A glutamate sits on a helix of the HigA family addiction module antidote protein from Pedobacter, its negative charge close to a group of hydrophobic side chains. This surface is the target of a 121-residue nanobody. All structures here, and all verdicts on whether a mutation helps, harms or preserves binding, are computed rather than measured.

Target: MKRHNGPHINPGELLRDEVIQERGLTIEEGAILLGISTDELNKIYCGENLITKQIAIKISQVFGGNSELWIRIQNSFLNGATT

Starting nanobody: QVQLVESGGGLVQAGGSLRLSCTASGYTGIFDIMAWYRQAPGKERELVAAIGAGGSTYYADSVKGRFTISRDNTKNTVSLQMDSLKPEDTAVYYCNALNPGRGGGRATYFWGQGTQVTVSS

This is the structural model for those sequences.
């Protein structure tokens, strides 16, 4: 198994892969659950839009977990991307 | 045990309207999503419209502006108002409901038996 220091984790890809797809949900179903449009969720997946505090709270309400963790992951990703 | 029962299907001329209704029984909570799918002969089942418990909606591009989804959470009922119907809307329409479940498990889906909608030219 290959190990390496990877780039910071894209939170949109984490939401797509480990939350939405892991549950067997489509992007359309995920968008409805989060109270946003499918286009907005796709932009979050691709890193074009940020996960706002409001969206992070909704993720936690629907799927469980800590909403502030999403913001910390995102800040780490954004800071890593600028260095 | 959860049962979803559709009604309101039938035969209608192009340009006409139908209203589909679906009521869930055997469930004491509110489903996070209720939806309508359709399947025409020889085609894959497709999502037509969906509505969340809070009122957020999704419509397939092919039905936007013609179909309206709504729900009554106190009766666990979802409805689909279908206006300006086209022959291409001919399909079996299925009611669907789901909850994602907290804690990481796969989402739980419930399906109705389907109701036929036929749009003649």
């Amino acid at each position: 198994m290959k190990r390496h220091n990877g780039p910071h984790i894209n939170p949109g890809e984490l939401l797509r892969d480990e939350v939405i797809q892991e549950r067997g949900l489509t992007i359309e179903e995920g968008a409805i659950l989060l109270g946003i449009s499918t286009d907005e969720l796709n932009k979050i997946y691709c890193g074009e839009n940020l996960i706002t505090k409001q969206i992070a709270i909704k993720i936690s309400q629907v799927f469980g977990g800590n909403s502030e963790l999403w913001i910390r992951i995102q800040n780490s990703f954004l800071n890593g991307a600028t260095t | 045990q959860v049962q979803l029962v559709e009604s309101g299907g039938g035969l209608v001329q192009a340009g006409g309207s139908l209203r589909l209704s679906c009521t869930a029984s055997g469930y004491t909570g509110i489903f996070d999503i209720m939806a309508w799918y359709r399947q025409a002969p020889g085609k894959e089942r497709e999502l037509v419209a969906a509505i969340g418990a809070g009122g957020s909606t999704y419509y397939a591009d092919s039905v936007k502006g013609r179909f309206t989804i709504s729900r009554d959470n106190t009766k666990n009922t979802v409805s689909l108002q279908m206006d300006s119907l086209k022959p291409e809307d001919t399909a079996v329409y299925y009611c669907n409901a789901l909850n994602p479940g907290r804690g990481g498990g796969r989402a739980t889906y419930f399906w109705g038996q389907g109701t036929q909608v036929t749009v003649s030219s």

Numbering runs sequentially along each chain, not by an antibody scheme. The glutamate is target Glu29, initially hydrogen-bonded to binder Tyr37 and Tyr109, and its hydrophobic neighbours are Leu25, Ile32, Leu33, Val62 and Phe63. Each round mutates the template, meaning the best design so far.

Q: Is the Y58L variant predicted to retain, exceed or fall short of the starting template's binding?

A: It is predicted to retain it. Binder Tyr58, in CDR2, rests against target Glu28 and Ile32, and leucine does the same, so the aromatic ring seems dispensable. Binder Pro100 also gains a backbone hydrogen bond to target Arg23, without evident benefit. The template is unchanged.

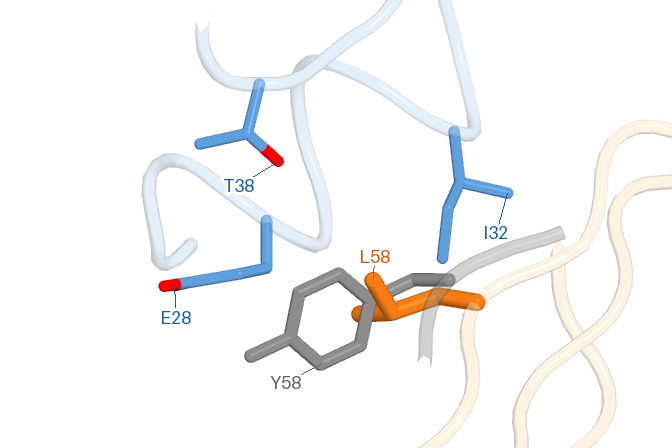
Y58L is shown with the old side chain gray, the new one orange, and target Glu28, Ile32 and Thr38 blue. Each close-up shows one of several predicted models, with close polar atoms joined by dashes; the text follows the consensus of the predictions, so the two can differ.

Q: Would you expect I51M with G52R to bind more tightly or more loosely than the template?

A: Far more loosely, by prediction. Both CDR2 residues originally just graze target Ile32, and the variant cannot be placed reliably on the target. Arginine may be too bulky for a glycine's space, but the two mutations are not separated. Neither is kept.

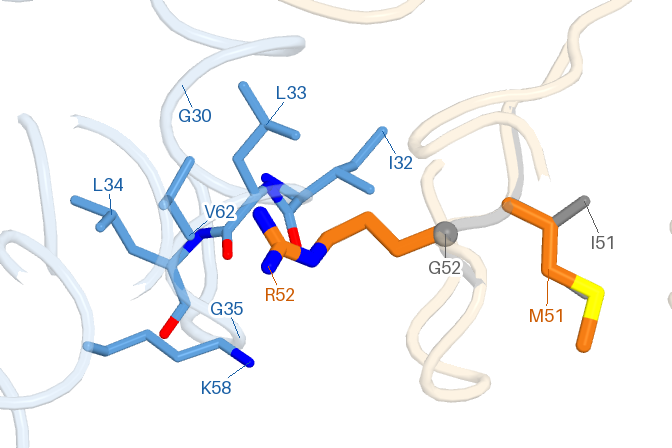
G52R and I51M are laid onto the template's pose, near target Ile32, Leu33, Leu34 and Gly35.

Q: Does Y109F weaken or strengthen the modelled grip?

A: It weakens the modelled grip greatly. Binder Tyr109, in CDR3, lies against target Glu29 and hydrogen-bonds to both that residue and the backbone of target Gly24. Phenylalanine lacks only the hydroxyl, yet no dependable complex emerges, suggesting that this position needs a hydrogen-bond donor. The template keeps its tyrosine.

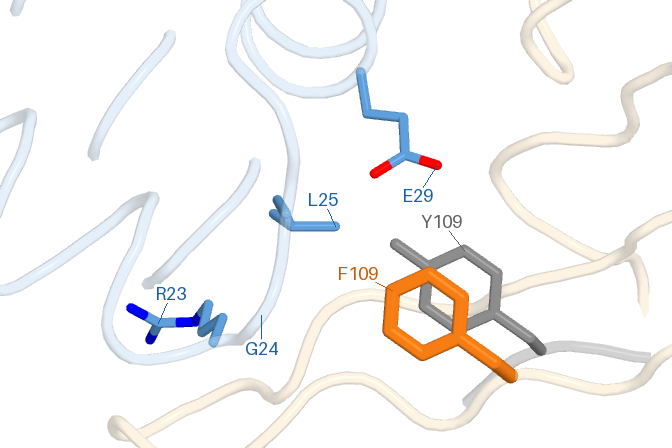
Y109F appears with target Arg23, Gly24, Leu25 and Glu29.

Q: How does predicted affinity change with S56N and L98V?

A: Predicted affinity rises. In CDR2, Ser56 only brushes target Ile32 and Gly35, whereas the longer asparagine sits against Ile32 and hydrogen-bonds to its backbone. In CDR3, Leu98 leans on target Glu29, while the shorter valine hardly reaches it or Leu25. Binder Pro100 loses contact with target Phe63. The new hydrogen bond is a plausible cause, though either mutation could contribute. Both enter the template.

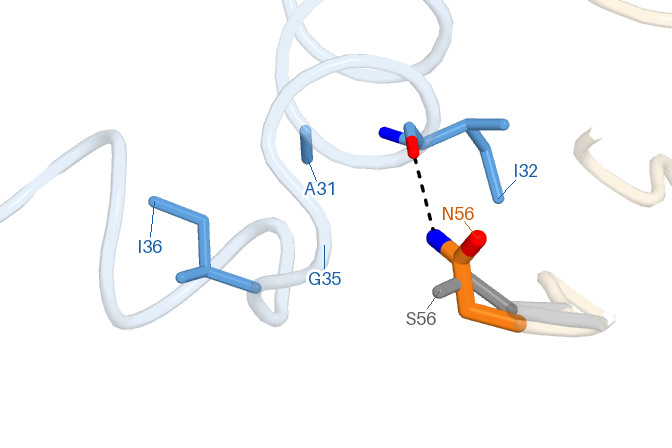
S56N appears with target Ala31, Ile32, Gly35 and Ile36.

Q: Is D32N with N56S predicted to be affinity-enhancing, affinity-reducing or neutral?

A: Strongly affinity-reducing, in the model. In the template, Asp32 of CDR1 contacts target Leu33, and binder Asn56 bonds to the backbone of target Ile32. The variant removes a charge from one position, shortens the other and has no convincing bound arrangement. The blame cannot be divided, and both mutations are dropped.

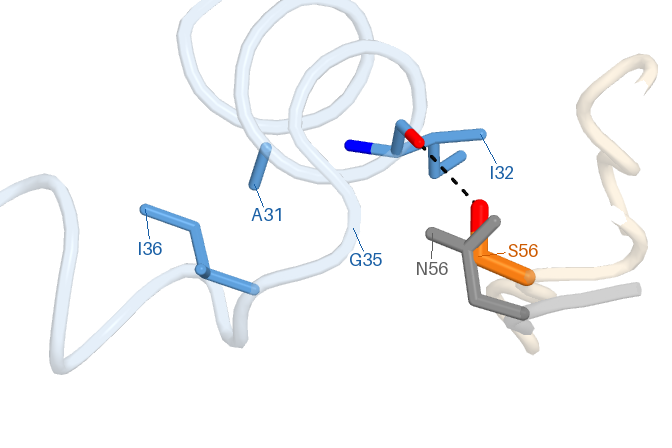
N56S appears with target Ala31, Ile32, Gly35 and Ile36.

Q: Does G105R with Y109R retain, exceed or fall short of the template's computed binding?

A: It exceeds the template's computed binding. Binder Arg109 preserves tyrosine's hydrogen bond to the backbone of target Gly24 and forms a salt bridge with Glu29. A positively charged donor is a natural partner for both a backbone carbonyl and a carboxylate. Position 105, also in CDR3, only skims target Arg23 before and after. The contacts therefore point to Y109R, although it is not tested alone. Both mutations are carried forward.

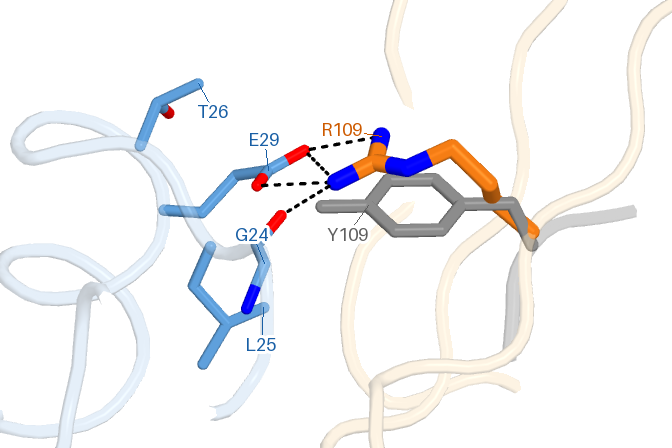
Y109R appears with target Gly24, Leu25, Thr26 and Glu29.

Q: Should I51V with R109G bind more tightly or more loosely than the template?

A: Much more loosely, the prediction says. Glycine has no side chain to replace binder Arg109's bonds to target Gly24 and Glu29, and no trustworthy pose is found. Binder Ile51 has only a glancing contact with target Ile32, making R109G the likelier cause. The template stands.

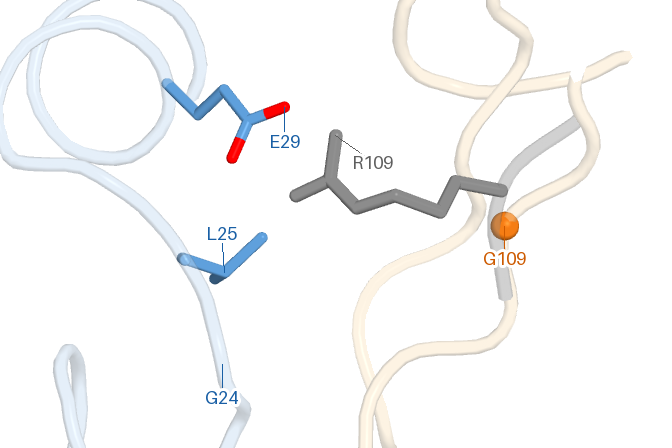
R109G appears with target Gly24, Leu25 and Glu29.

Q: Do I33V and N56K together weaken or strengthen the predicted grip?

A: Neither, as the predicted grip is essentially unchanged. Ile33, in CDR1, nestles against target Glu29, Ile32 and Leu33, and valine keeps only the latter two. Binder Lys56 gives up asparagine's backbone hydrogen bond but lies along target Ile32, Gly35 and Ile36. The added contact may offset the losses. Neither mutation is adopted.

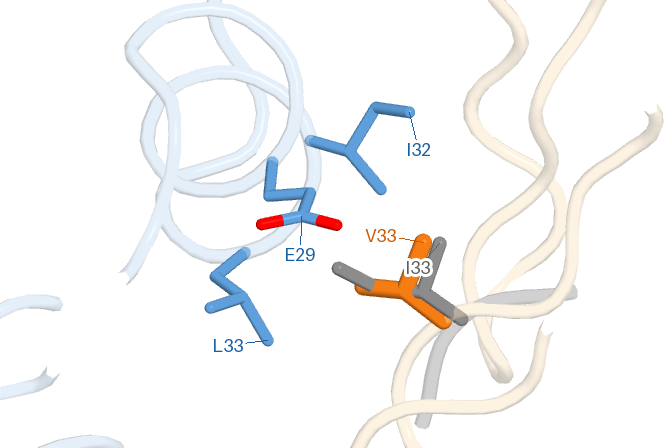
I33V appears with target Glu29, Ile32 and Leu33.

Q: What happens to predicted affinity with N56S and V98L?

A: Predicted affinity falls. Binder Ser56 loses the hydrogen bond to the backbone of target Ile32, while binder Leu98 makes fuller contact than valine with target Leu25 and Glu29. Elsewhere, binder Tyr37 gains a hydrogen bond to Glu29, and binder Arg106 leaves target Arg23. This reversal again favors Asn56 and Val98 as a pair, so they stay.

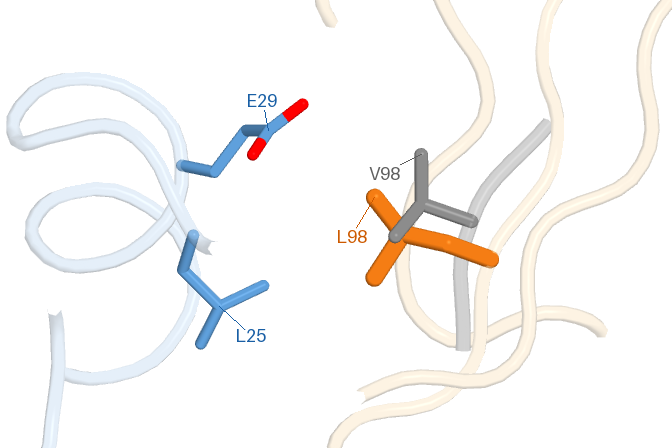
V98L appears with target Leu25 and Glu29.

Q: Does the model class I33H as affinity-enhancing, affinity-reducing or neutral?

A: It is modelled as affinity-reducing. Histidine meets the same target residues as isoleucine: Glu29, Ile32 and Leu33. However, binder Leu47 and Tyr58 lose contact with target Glu28, while binder Ala50 gains contact with target Ile32. A flat, polar ring may fit this largely hydrophobic spot less well and shift the interface. The binder keeps Ile33.

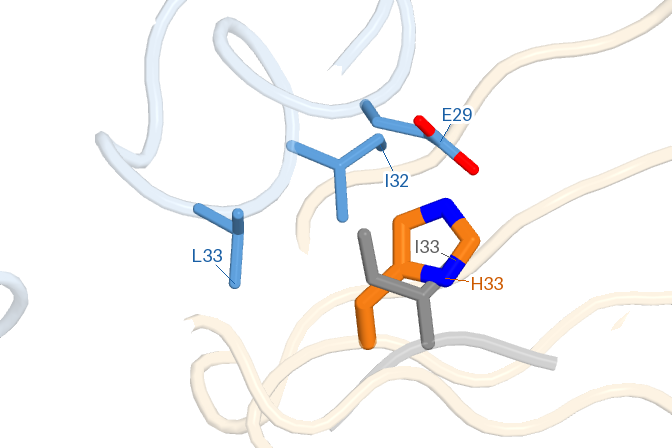
I33H appears with target Glu29, Ile32 and Leu33.

Q: Is Y58F expected to retain, exceed or fall short of the template's binding?

A: It is expected to retain it. Either ring at binder position 58 rests on target Glu28, so the hydroxyl appears to add little, in agreement with the earlier leucine result. Tyr58 remains in the template.

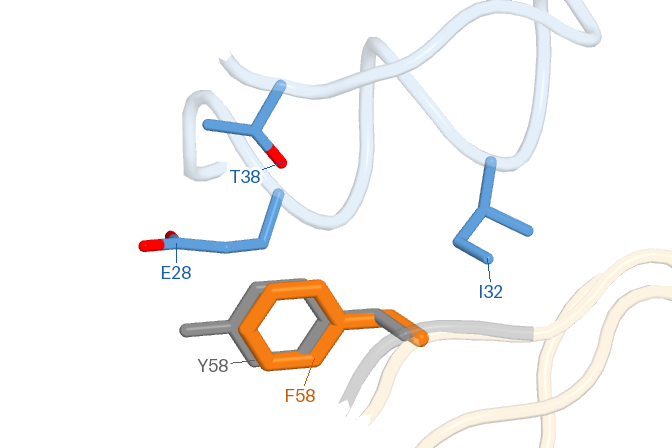
Y58F appears with target Glu28, Ile32 and Thr38.

Q: Would you expect I51Q to bind more tightly or more loosely than the template?

A: Neither, since it is predicted to bind about as well. Isoleucine and glutamine alike scarcely reach target Ile32. This tolerance hints that G52R and R109G, rather than their partners at position 51, caused the earlier losses. The template is unchanged.

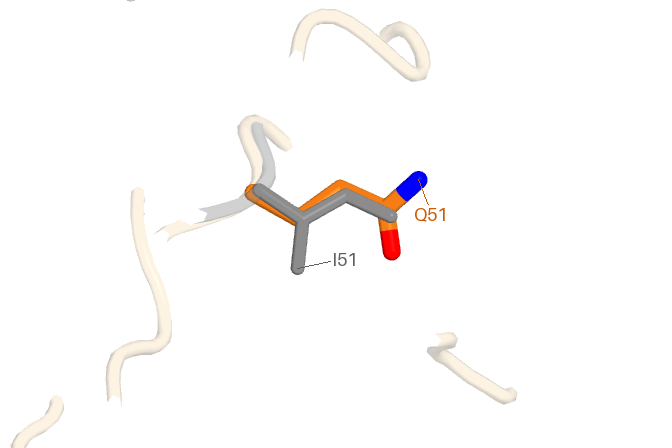
I51Q is shown with no target residue close enough to be drawn.

Q: Does G52D with R106K weaken or strengthen the computed grip?

A: It weakens the computed grip severely. Binder Asp52 presses on target Ile32, which glycine only grazed. In CDR3, Lys106 trades arginine's contact with target Arg23 for a hydrogen bond to the backbone of target Glu22. Binder Tyr37 gains a hydrogen bond to target Glu29, but binder Asn56 loses its bond to target Ile32, and binder Asp32 leaves target Leu33. A charge against hydrophobic Ile32 may disturb CDR2, though R106K could share the blame. Both are discarded.

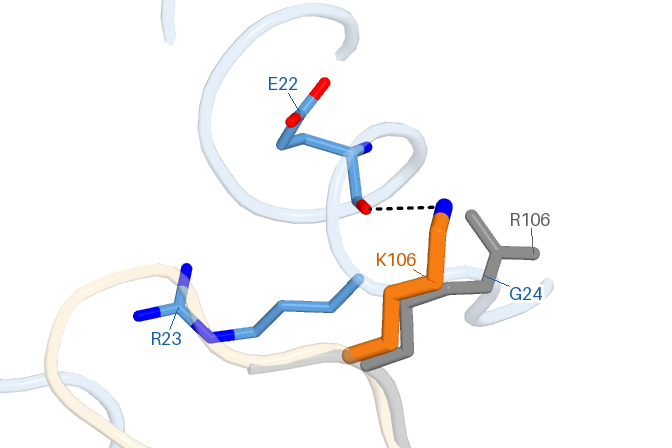
R106K appears with target Glu22, Arg23 and Gly24.

Q: How does predicted affinity respond to V98R?

A: Predicted affinity falls sharply. Where valine lightly touches target Leu25 and Glu29, arginine lies against Leu25 and hydrogen-bonds to the backbone of target Arg23. Meanwhile, binder Leu47, Pro100 and Arg106 lose their respective contacts with target Glu28, Leu33 and Arg23. The long, charged side chain seems to gain its bond at the expense of the surrounding fit. Val98 stays.

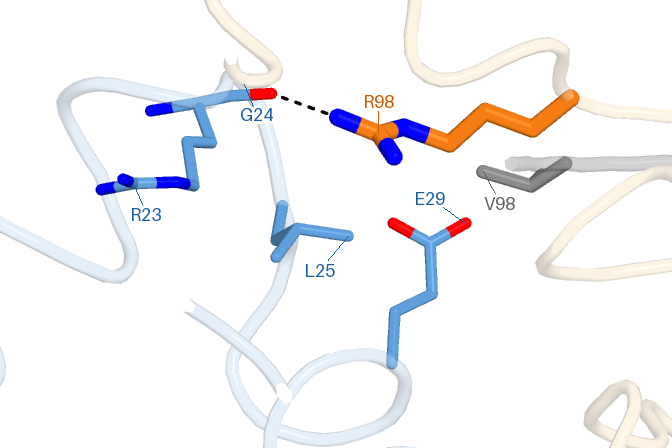
V98R appears with target Arg23, Gly24, Leu25 and Glu29.

Q: Is V98L with R109Y affinity-enhancing, affinity-reducing or neutral by prediction?

A: Strongly affinity-reducing, by prediction. Binder Tyr109 still hydrogen-bonds to target Glu29 and the Gly24 backbone, but the salt bridge disappears, and both it and binder Leu98 now press against Glu29. Crowding a carboxylate while removing its positive partner is plausibly costly, although neither mutation is isolated. The template stands.

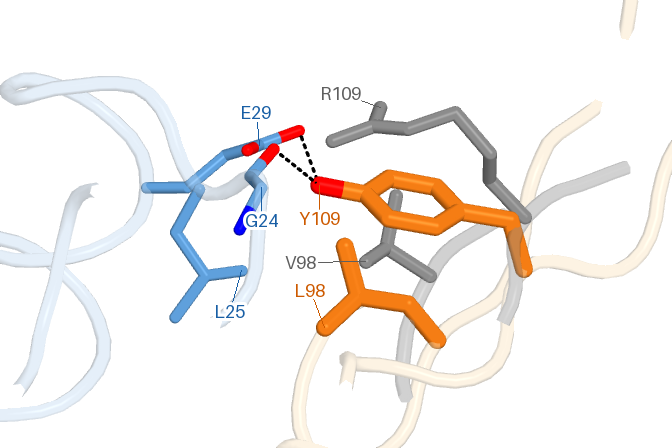
R109Y and V98L appear with target Gly24, Leu25 and Glu29.

Q: Is P100F predicted to retain, exceed or fall short of the template's binding?

A: It is predicted to exceed it. Pro100, in CDR3, rests only on target Leu33, whereas phenylalanine spans Leu25, Leu33, Val62 and Phe63. Covering this hydrophobic patch with a large ring probably explains the gain, which comes even though binder Asp32 loses contact with Leu33. Phe100 joins the template.

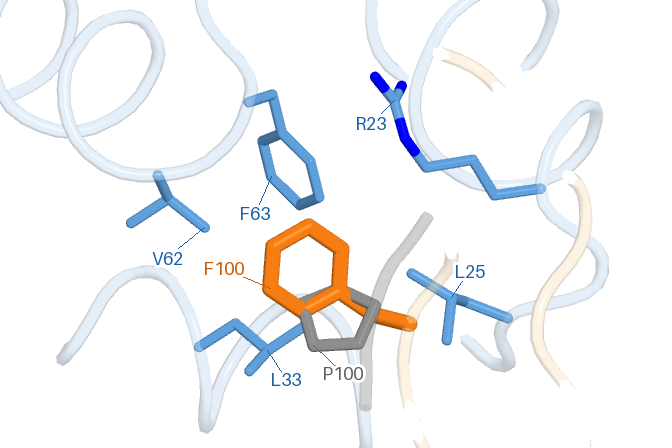
P100F appears with target Arg23, Leu25, Leu33, Val62 and Phe63.

The best design overall carries S56N, L98V, P100F, G105R and Y109R. It has a confidently modelled interface and is predicted to bind far better than the starting nanobody.

Final nanobody: QVQLVESGGGLVQAGGSLRLSCTASGYTGIFDIMAWYRQAPGKERELVAAIGAGGNTYYADSVKGRFTISRDNTKNTVSLQMDSLKPEDTAVYYCNAVNFGRGGRRATRFWGQGTQVTVSS

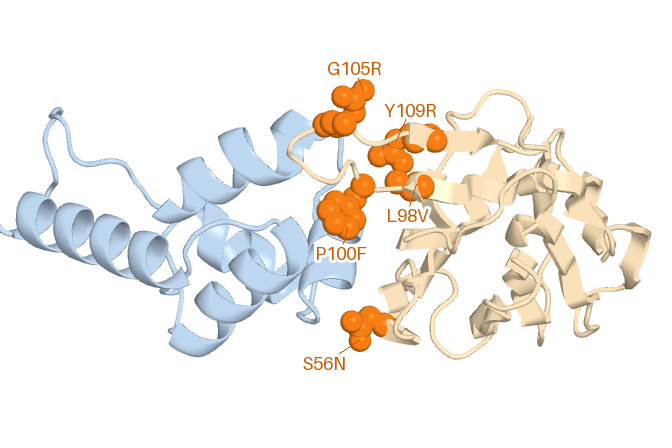
The final complex shows the target in pale blue and the binder in pale orange, with side chains that differ from the start as orange spheres.

Against this target, the predictions favor a CDR3 that serves both the charged and the hydrophobic parts of the site. Binder position 109 needs a donor for target Glu29 and the Gly24 backbone, and the best designs use arginine. Position 100 does better with phenylalanine than proline over target Leu25, Leu33, Val62 and Phe63. Alongside them, binder Gly101, Arg106 and Ala107 make backbone-mediated hydrogen bonds with target Glu22 and Arg23.

The predictions also favor an aliphatic side chain at binder position 33, and Asn56 bonded to the backbone of target Ile32, paired with a compact Val98. Lys56 is tolerated in combination with Val33. Binder position 58 accepts tyrosine, phenylalanine or leucine, and position 51 accepts glutamine.

In the binder, the models argue against removing the donor at 109, placing arginine at 98 or putting histidine at 33. Charged replacements for Gly52 also look risky, although that evidence comes only from paired mutations.